# Side-chain swaps in a minibinder against a MoaD family protein

The target was a MoaD family protein from Eubacteriales.

Target sequence: MAIYVKFMSYLSNITGTSEYHIKNPCKTMEDVMEHLMDQFPDLREELFDEFGDIGYIYQIILNGRRILWPGEKEISVLPGDEILFLAFLGGG

Starting binder sequence: DAVKYALKKERSYLRSVRRYVKAMGSNTDKEDLRNAMNSVISAAKSISSDPDFQDAVRDAADDVISYHNAGDVDAALDALQDLIDAFDAEIDA

In silico complex, binder last:
């Protein structure tokens, strides 16, 4: 059973896919993020500004719950989890 | 310094907005884009008292809104680049 990652909106153009299945062992969201950044280097440049902070318009959703980055980077992940990346322009 | 930090953070936001608008085109929500542009105008006033900077930001942001409302996505993208360039110029000032 894999961790299921979805890239919504224009983020799928950056990664080249709307879905990605992580089969590598990952224990935390930090593990997931490092795997995704290694797999999709252009995603790293898109999501993070020059200070290393996640861009304001991006959201990370773990199993329907928005998580804070990097504040919740140590939250546990399990096989079968679903992680959604999306961009939202409004509501700054 | 704190001013340059704030300018660079806003510039990064604007680069993301421009990429969003380029990908979404006319499907970009008009109210969302207007709110984003008004936020940038307010941020520019808060960050720097330079009236030429503030005027350049307001003019470009108003153009983004106007061109997008008119369905001219390419012109809106050009205005977004002008907005980014205004922040670049102020960072280098």
């Amino acid at each position: 059973m894999a961790i299921y990652v979805k890239f919504m909106s224009y983020l799928s153009n950056i990664t080249g896919t709307s879905e990605y299945h992580i089969k590598n062992p990952c224990k935390t969201m930090e593990d997931v993020m490092e795997h995704l950044m290694d797999q999709f280097p252009d995603l790293r440049e898109e999501l993070f500004d020059e200070f290393g902070d996640i861009g304001y318009i991006y959201q990370i959703i773990l199993n329907g719950r928005r998580i804070l980055w990097p504040g919740e980077k140590e939250i546990s992940v399990l096989p079968g989890d679903e992680i959604l990346f999306l961009a939202f322009l409004g509501g700054g | 310094d704190a001013v340059k930090y704030a300018l660079k953070k806003e510039r990064s936001y604007l680069r993301s907005v421009r990429r969003y608008v380029k990908a979404m085109g006319s499907n970009t929500d008009k109210e969302d884009l207007r709110n984003a542009m008004n936020s940038v105008i307010s941020a520019a006033k808060s960050i720097s008292s330079d009236p030429d900077f503030q005027d350049a930001v307001r003019d470009a942001a108003d153009d983004v809104i106007s061109y997008h409302n008119a369905g001219d996505v390419d012109a809106a993208l050009d205005a977004l680049q002008d907005l980014i360039d205004a922040f670049d110029a102020e960072i280098d000032a």

Binding was never measured; all structures and outcomes here came from computational prediction.

## Thr28 to Ile

Thr28, in a binder loop, only grazed the target's Leu89. Carrying Ile there, the binder was predicted to bind much like its parent, the starting design. Ile reached Leu89 no better, although the binder's Tyr20 gained contact with target Phe88. The position was probably too peripheral for extra hydrophobicity to matter, and Thr stayed.

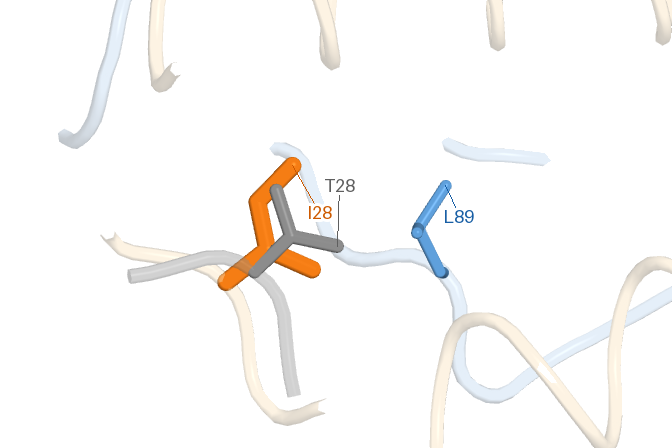
Thr28 to Ile beside target Leu89, with the old side chain in gray, the new one in orange and target residues in blue. Each close-up shows one of several predicted models, with close polar atoms joined by dashes; the text counts only contacts that most of the models share.

## Ser16 to Leu

Ser16, on the binder's first helix, lay against target Ile57. In the model, Leu seemed to make little difference to binding. It spread across target Gly55, Ile57 and Tyr58, while the binder's Arg19 lost its packing against Glu46. Gain and loss may have cancelled, and Ser was kept.

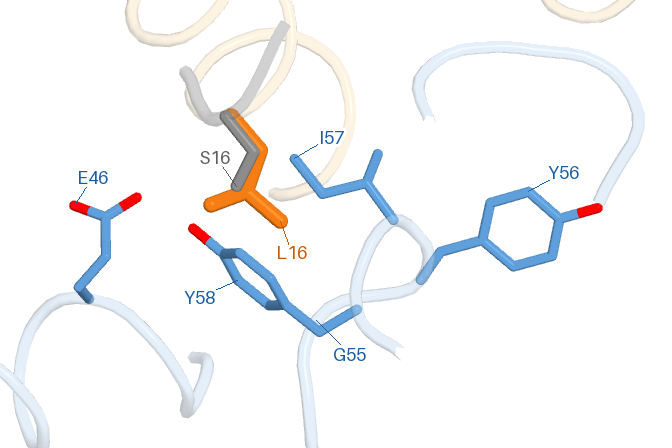
Ser16 to Leu, with target Glu46 and the stretch from Gly55 to Tyr58.

## Arg19 to Asn

Arg19, on the first helix, rested against target Glu46 and formed a salt bridge with it. With Asn, the binder was expected to bind more tightly, and this variant became the parent. Asn still met Glu46, now through a hydrogen bond, and also touched target Tyr10. A compact amide may have fitted between them well enough to outweigh the lost charge pair.

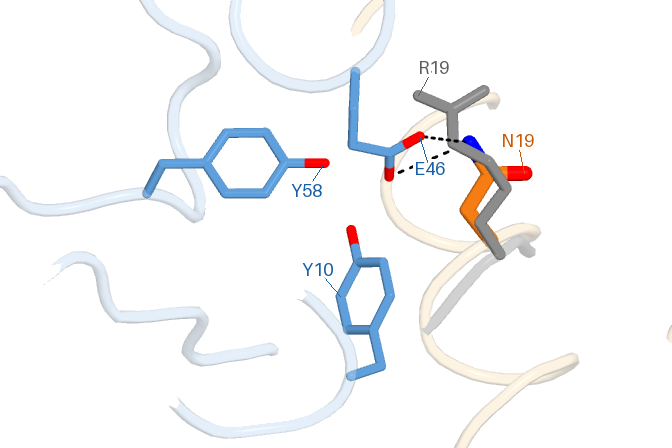
Arg19 to Asn near target Tyr10, Glu46 and Tyr58.

## Asp32 to Glu

Asp32, on the binder's second helix, leaned on target Leu89. Lengthening it to Glu had no net effect on predicted binding. Glu made the same contact with the same charge, so the extra methylene apparently added little. Asp remained.

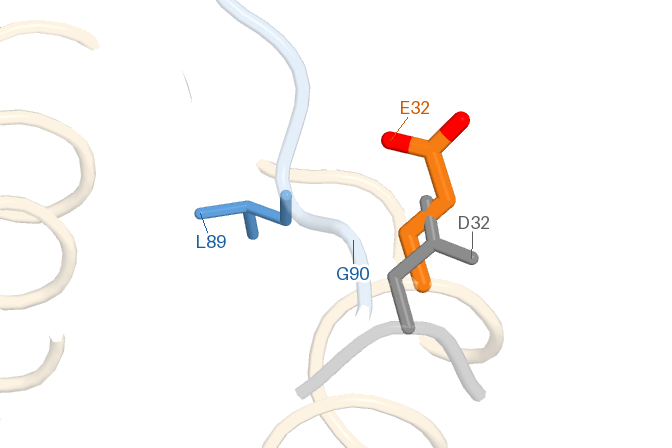
Asp32 to Glu beside target Leu89 and Gly90.

## Tyr5 to Phe

Tyr5, near the start of the first helix, lay against target Phe51. When it became Phe, predicted binding got far worse, and the swap was dropped. The model could no longer place the binder with confidence. Only a hydroxyl had been removed, which suggested that this group mattered, although the parent's contacts showed no hydrogen bond to explain why.

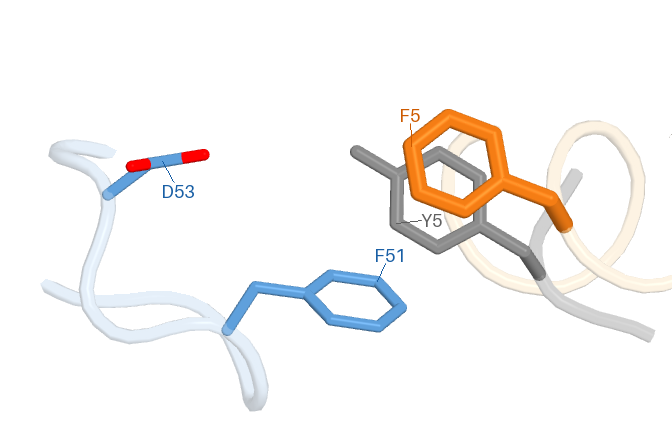
Tyr5 to Phe with target Phe51 and Asp53.

## Tyr5 to Leu

The same tyrosine, still against target Phe51, was next replaced by Leu. Carrying this swap, the binder was predicted to bind far worse than the parent and had no reliable docked position. Neither an aromatic nor an aliphatic substitute had served, so hydrophobic contact alone seemed insufficient. Tyr5 was retained.

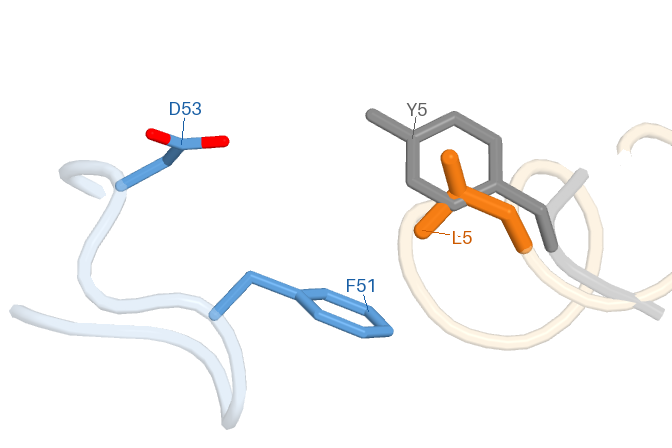
Tyr5 to Leu with target Phe51 and Asp53.

## Tyr13 to Ile

Tyr13, midway along the first helix, covered target Tyr56 and Ile57. Ile appeared to hurt modelled binding severely, leaving the binder's placement uncertain. A short, branched side chain probably could not span both residues as the broad ring had. The parent kept Tyr.

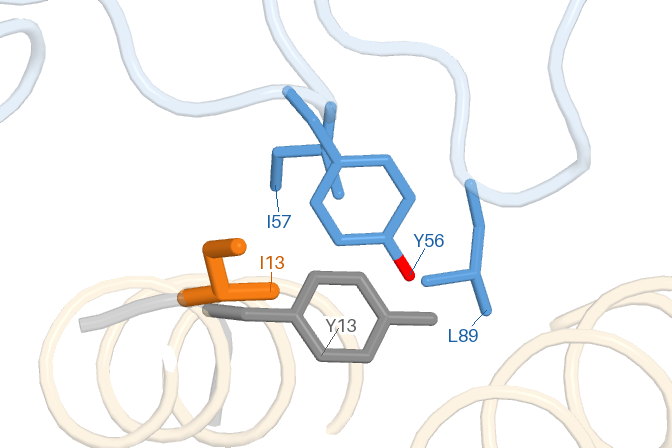
Tyr13 to Ile near target Tyr56, Ile57 and Leu89.

## Lys9 to Arg

Lys9, on the first helix, formed salt bridges with target Asp49 and Asp53 and ran alongside Phe51 and Tyr56. With Arg, the binder was expected to bind far less tightly, and the swap was discarded. No dependable complex emerged. Because the charge was preserved, shape was the likely problem: a wide, flat guanidinium group may not have fitted where lysine's small ammonium group did.

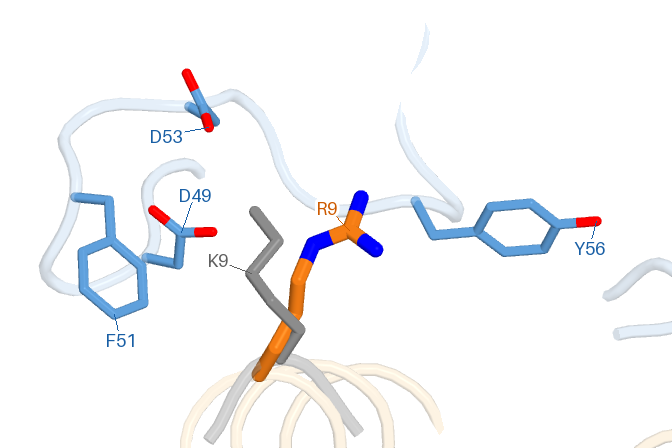
Lys9 to Arg among target Asp49, Phe51, Asp53 and Tyr56.

## Asn19 to Gln

The binder's Asn19 touched target Tyr10 and hydrogen-bonded to Glu46. Changing it to Gln impaired predicted binding, so Asn stayed. Gln only brushed Glu46, with neither the hydrogen bond nor the Tyr10 contact. One added methylene had probably carried the amide out of position, consistent with the earlier preference for Asn over the longer Arg.

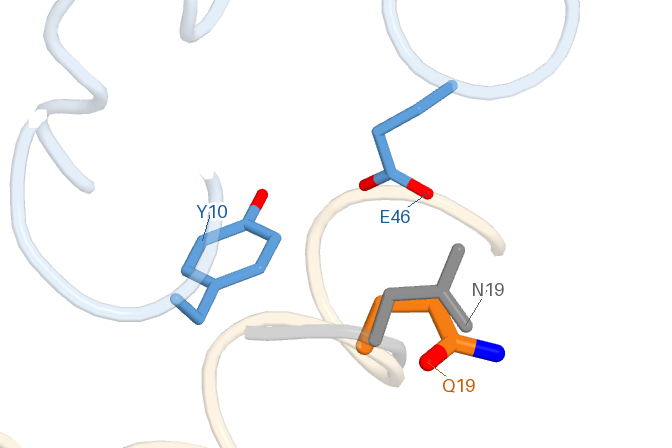
Asn19 to Gln with target Tyr10 and Glu46.

## Ser16 to Ile and Val17 to Leu

These first-helix neighbors touched different target residues, Ser16 meeting Ile57 and Val17 meeting Leu89. With both swaps in place, predicted binding fell sharply, and neither was kept. The model found no convincing arrangement of the two proteins. Branching close to the backbone at 16 or extra length at 17 could have crowded the interface, but the variant did not separate them.

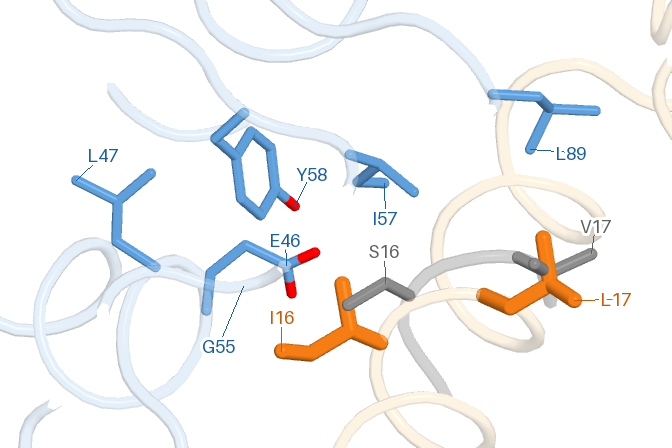
Ser16 to Ile and Val17 to Leu, with target residues including Ile57, Tyr58 and Leu89.

## Leu77 to Val

Leu77, on the binder's fourth helix, had no consistent contact with the target. Carrying Val there, the binder was predicted to bind better, and the variant became the parent. Val also stayed clear of the target, so contacts did not explain the gain. A small adjustment in how the binder's own helices fitted together was one possibility.

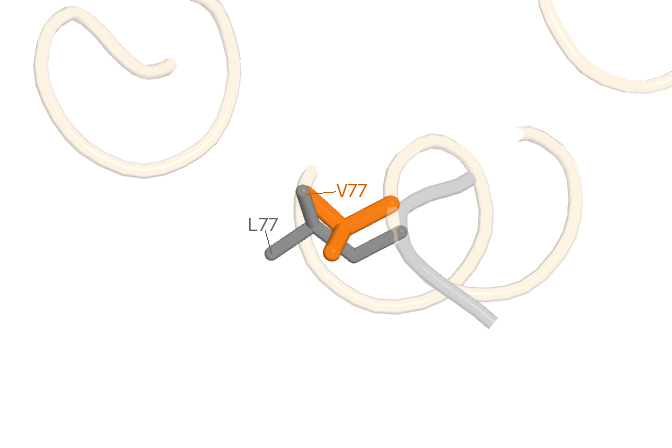
Leu77 to Val, with no target residue close enough to be drawn.

## Arg11 to Tyr and Ser16 to Trp

On the first helix, Arg11 formed a salt bridge with target Glu50, while Ser16 now touched both Ile57 and Tyr58. The two aromatic swaps together seemed to damage predicted binding heavily, and both were rejected. The binder's position became unreliable. Losing the charge pair, forcing a large indole into a serine's space, or both could have been responsible.

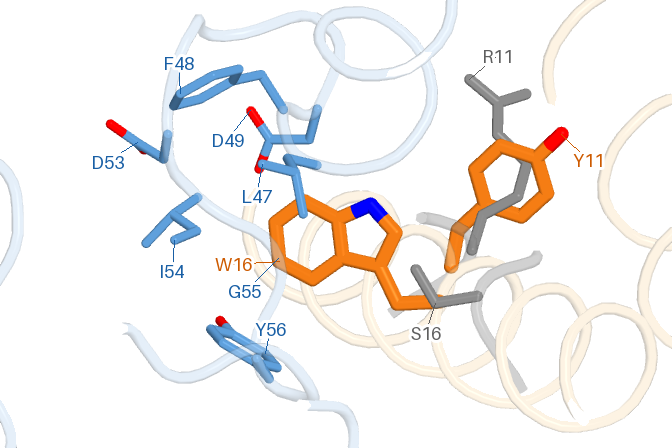
Arg11 to Tyr and Ser16 to Trp laid onto the parent's pose, with target residues including Asp49, Asp53, Gly55 and Tyr56.

## Ser16 to Glu

Ser16, against target Ile57 and Tyr58, was then changed alone. With Glu, the binder was expected to bind less tightly, and Ser was kept.

Glu added contact with target Gly55 and a hydrogen bond to the backbone of Tyr56, and the binder's Arg15 gained a salt bridge with Glu50. However, Asn19 lost its hydrogen bond to Glu46. That loss, or the cost of placing a carboxylate against an already acidic surface, may have outweighed the additions. The similarly sized but uncharged Leu had been tolerated.

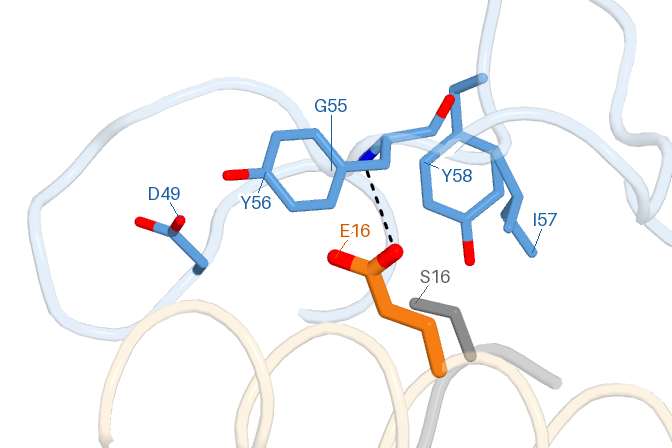
Ser16 to Glu with target Asp49 and the stretch from Gly55 to Tyr58.

## Lys8 to Arg

Lys8, on the first helix, lay along target Glu50 and Phe51. The change to Arg left predicted binding essentially unaltered, and the parent stood. Arg kept both contacts and added a salt bridge with Glu50, while the binder's Tyr20 lost contact with Ile57. The bridge may have been worth little because Arg11 already paired with that glutamate.

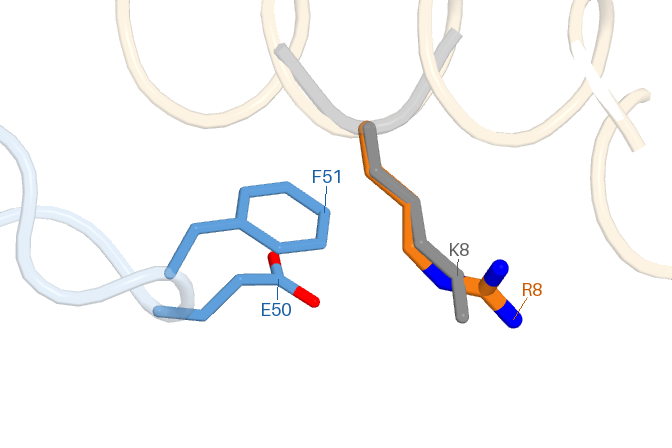
Lys8 to Arg beside target Glu50 and Phe51.

## Ala23 to Gly

Ala23, toward the end of the first helix, pressed against target Tyr10. When it became Gly, predicted binding improved, giving a new parent. Gly made only glancing contact with target Tyr10 and Asn13, but the binder's neighboring Met24 now reached Ser9. Glycine usually destabilizes a helix, yet removing the methyl group here may have let the helix end settle closer to the target.

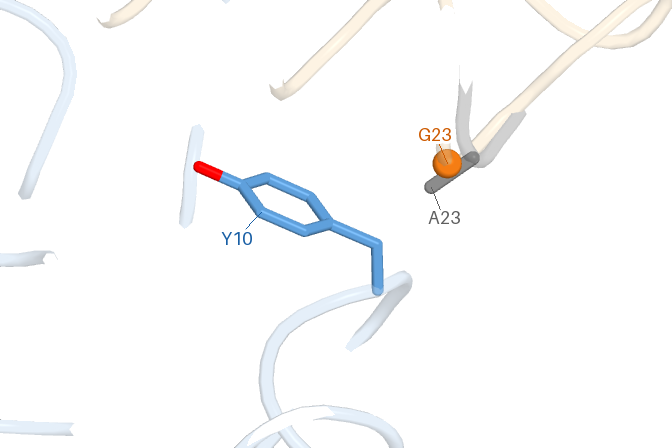
Ala23 to Gly beside target Tyr10.

## Asp50 to Asn

The binder's Asp50 sat in a loop and made no lasting contact with the target. Carrying Asn there, the binder was predicted to bind far worse, with no trustworthy placement, and Asp was retained. Interface contacts offered no explanation. Aspartates in loops often cap the following helix, so the swap may have disturbed the binder's own fold.

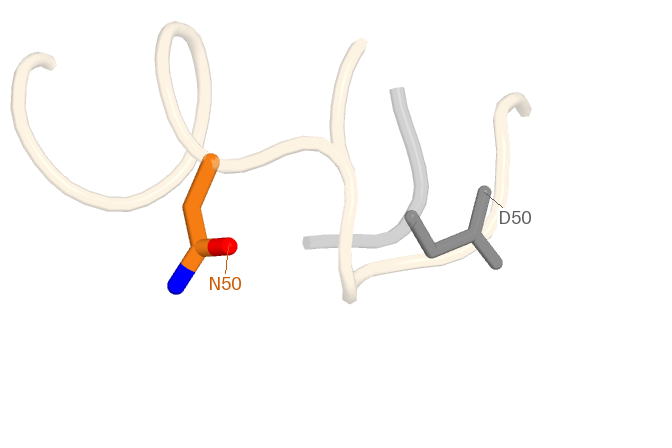
Asp50 to Asn laid onto the parent's pose, with no target residue close enough to be drawn.

## Asn19 to Phe and Tyr20 to Phe

On the first helix, Asn19 hydrogen-bonded to target Glu46, and Tyr20 nestled among Tyr10, Ile57, Ala87 and Leu89. The paired phenylalanines seemed very harmful to predicted binding and were not carried forward. The complex could not be modelled confidently. Phe19 could not hydrogen-bond to Glu46, and Phe20 lacked tyrosine's hydroxyl, but the effect could not be assigned to either alone.

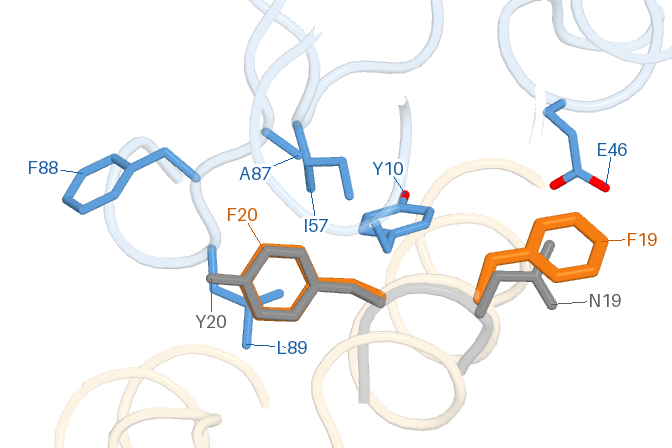
Asn19 to Phe and Tyr20 to Phe, with target residues including Tyr10, Glu46, Ile57, Ala87 and Leu89.

## Lys9 to Leu

The binder's Lys9 still bridged target Asp49 and Asp53 and touched Phe51. With Leu, binding was expected to be far weaker, and Lys stayed. The model again failed to settle on a docked arrangement. Leu offered hydrophobic surface but no charge for the aspartates. Together with the Arg variant, this suggested that the site needed both lysine's charge and its slender shape.

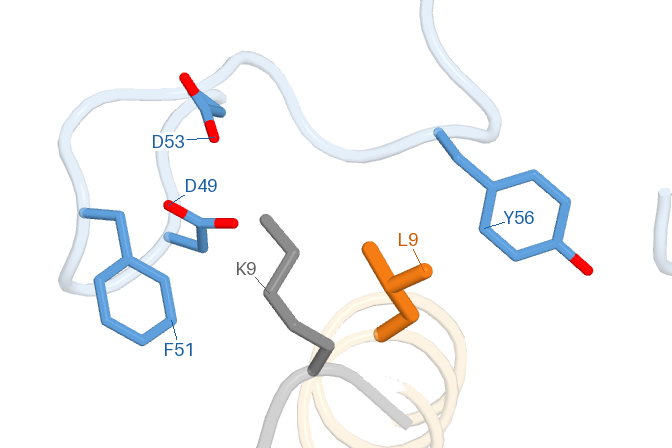
Lys9 to Leu among target Asp49, Phe51, Asp53 and Tyr56.

## Lys8 to Arg and Ser12 to Ala

Lys8 lay along target Glu50 and Phe51, while Ser12, one helical turn away, scarcely reached Asp49. Changing both enhanced predicted binding, and both swaps were kept.

Arg8 retained the old contacts and again formed a salt bridge with Glu50, while Ala12 sat more closely against Asp49. Alanine also favors helices more than serine does. Arg8 alone had been neutral in an earlier parent, which pointed to Ala12 or to the combination, but Ala12 was never tried by itself.

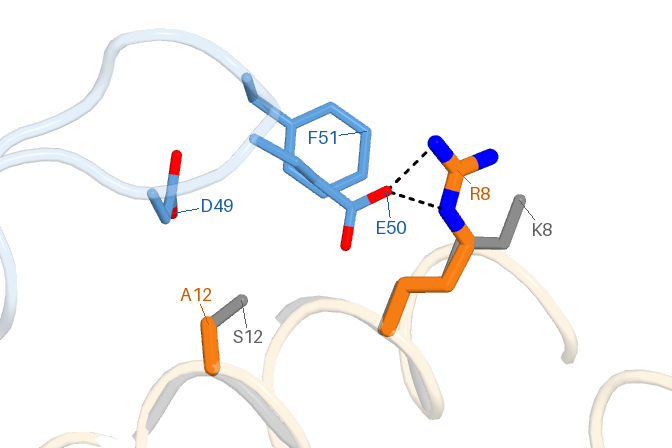
Lys8 to Arg and Ser12 to Ala with target Asp49, Glu50 and Phe51.

## The resulting design

This last variant was the best overall. It carried Lys8 to Arg, Ser12 to Ala, Arg19 to Asn, Ala23 to Gly and Leu77 to Val. It was predicted to bind far better than the starting design, with a confidently modelled interface.

Final binder sequence: DAVKYALRKERAYLRSVRNYVKGMGSNTDKEDLRNAMNSVISAAKSISSDPDFQDAVRDAADDVISYHNAGDVDAAVDALQDLIDAFDAEIDA

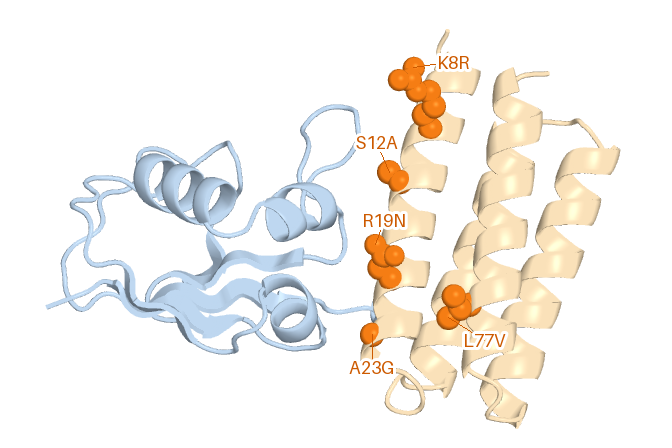
The whole final complex, with the target in pale blue, the binder in pale orange and the side chains that differ from the start as orange spheres.

## What the target wants from a binder

The predictions favored a binder whose first helix carried most of the interface. At one end, it faced the target's acidic loop, with Lys9 pairing with Asp49 and Asp53, Arg8 and Arg11 pairing with Glu50, and Tyr5 resting on Phe51. Position 9 preferred Lys to Arg or Leu, and position 5 preferred Tyr to Phe or Leu. Position 8 accepted either Lys or Arg.

Farther along, the favored side chains covered hydrophobic target surface. Tyr13 spanned Tyr56 and Ile57 and could not be replaced by Ile. Tyr20 lay among Tyr10, Ile57, Ala87 and Leu89, and the binder's Val17, Asp32 and Leu33 also gathered around Leu89, although the requirements at 17, 20 and 33 were not isolated.

Between these larger side chains, the predictions leaned toward compact ones: Asn19 to hydrogen-bond with target Glu46, Gly23 beside Tyr10 with Met24 reaching Ser9, and possibly Ala12 against Asp49. Position 16 accepted Ser or Leu. Away from the interface, the binder's Asp50 and Val77 were favored for reasons the contacts did not reveal.

The predictions argued against a longer side chain at 19, an acid at 16, and assuming that a conservative swap was safe at 5, 9 or 50. They also gave no reason to add contacts for their own sake, since new ones at 16 came with losses elsewhere and no gain in predicted binding.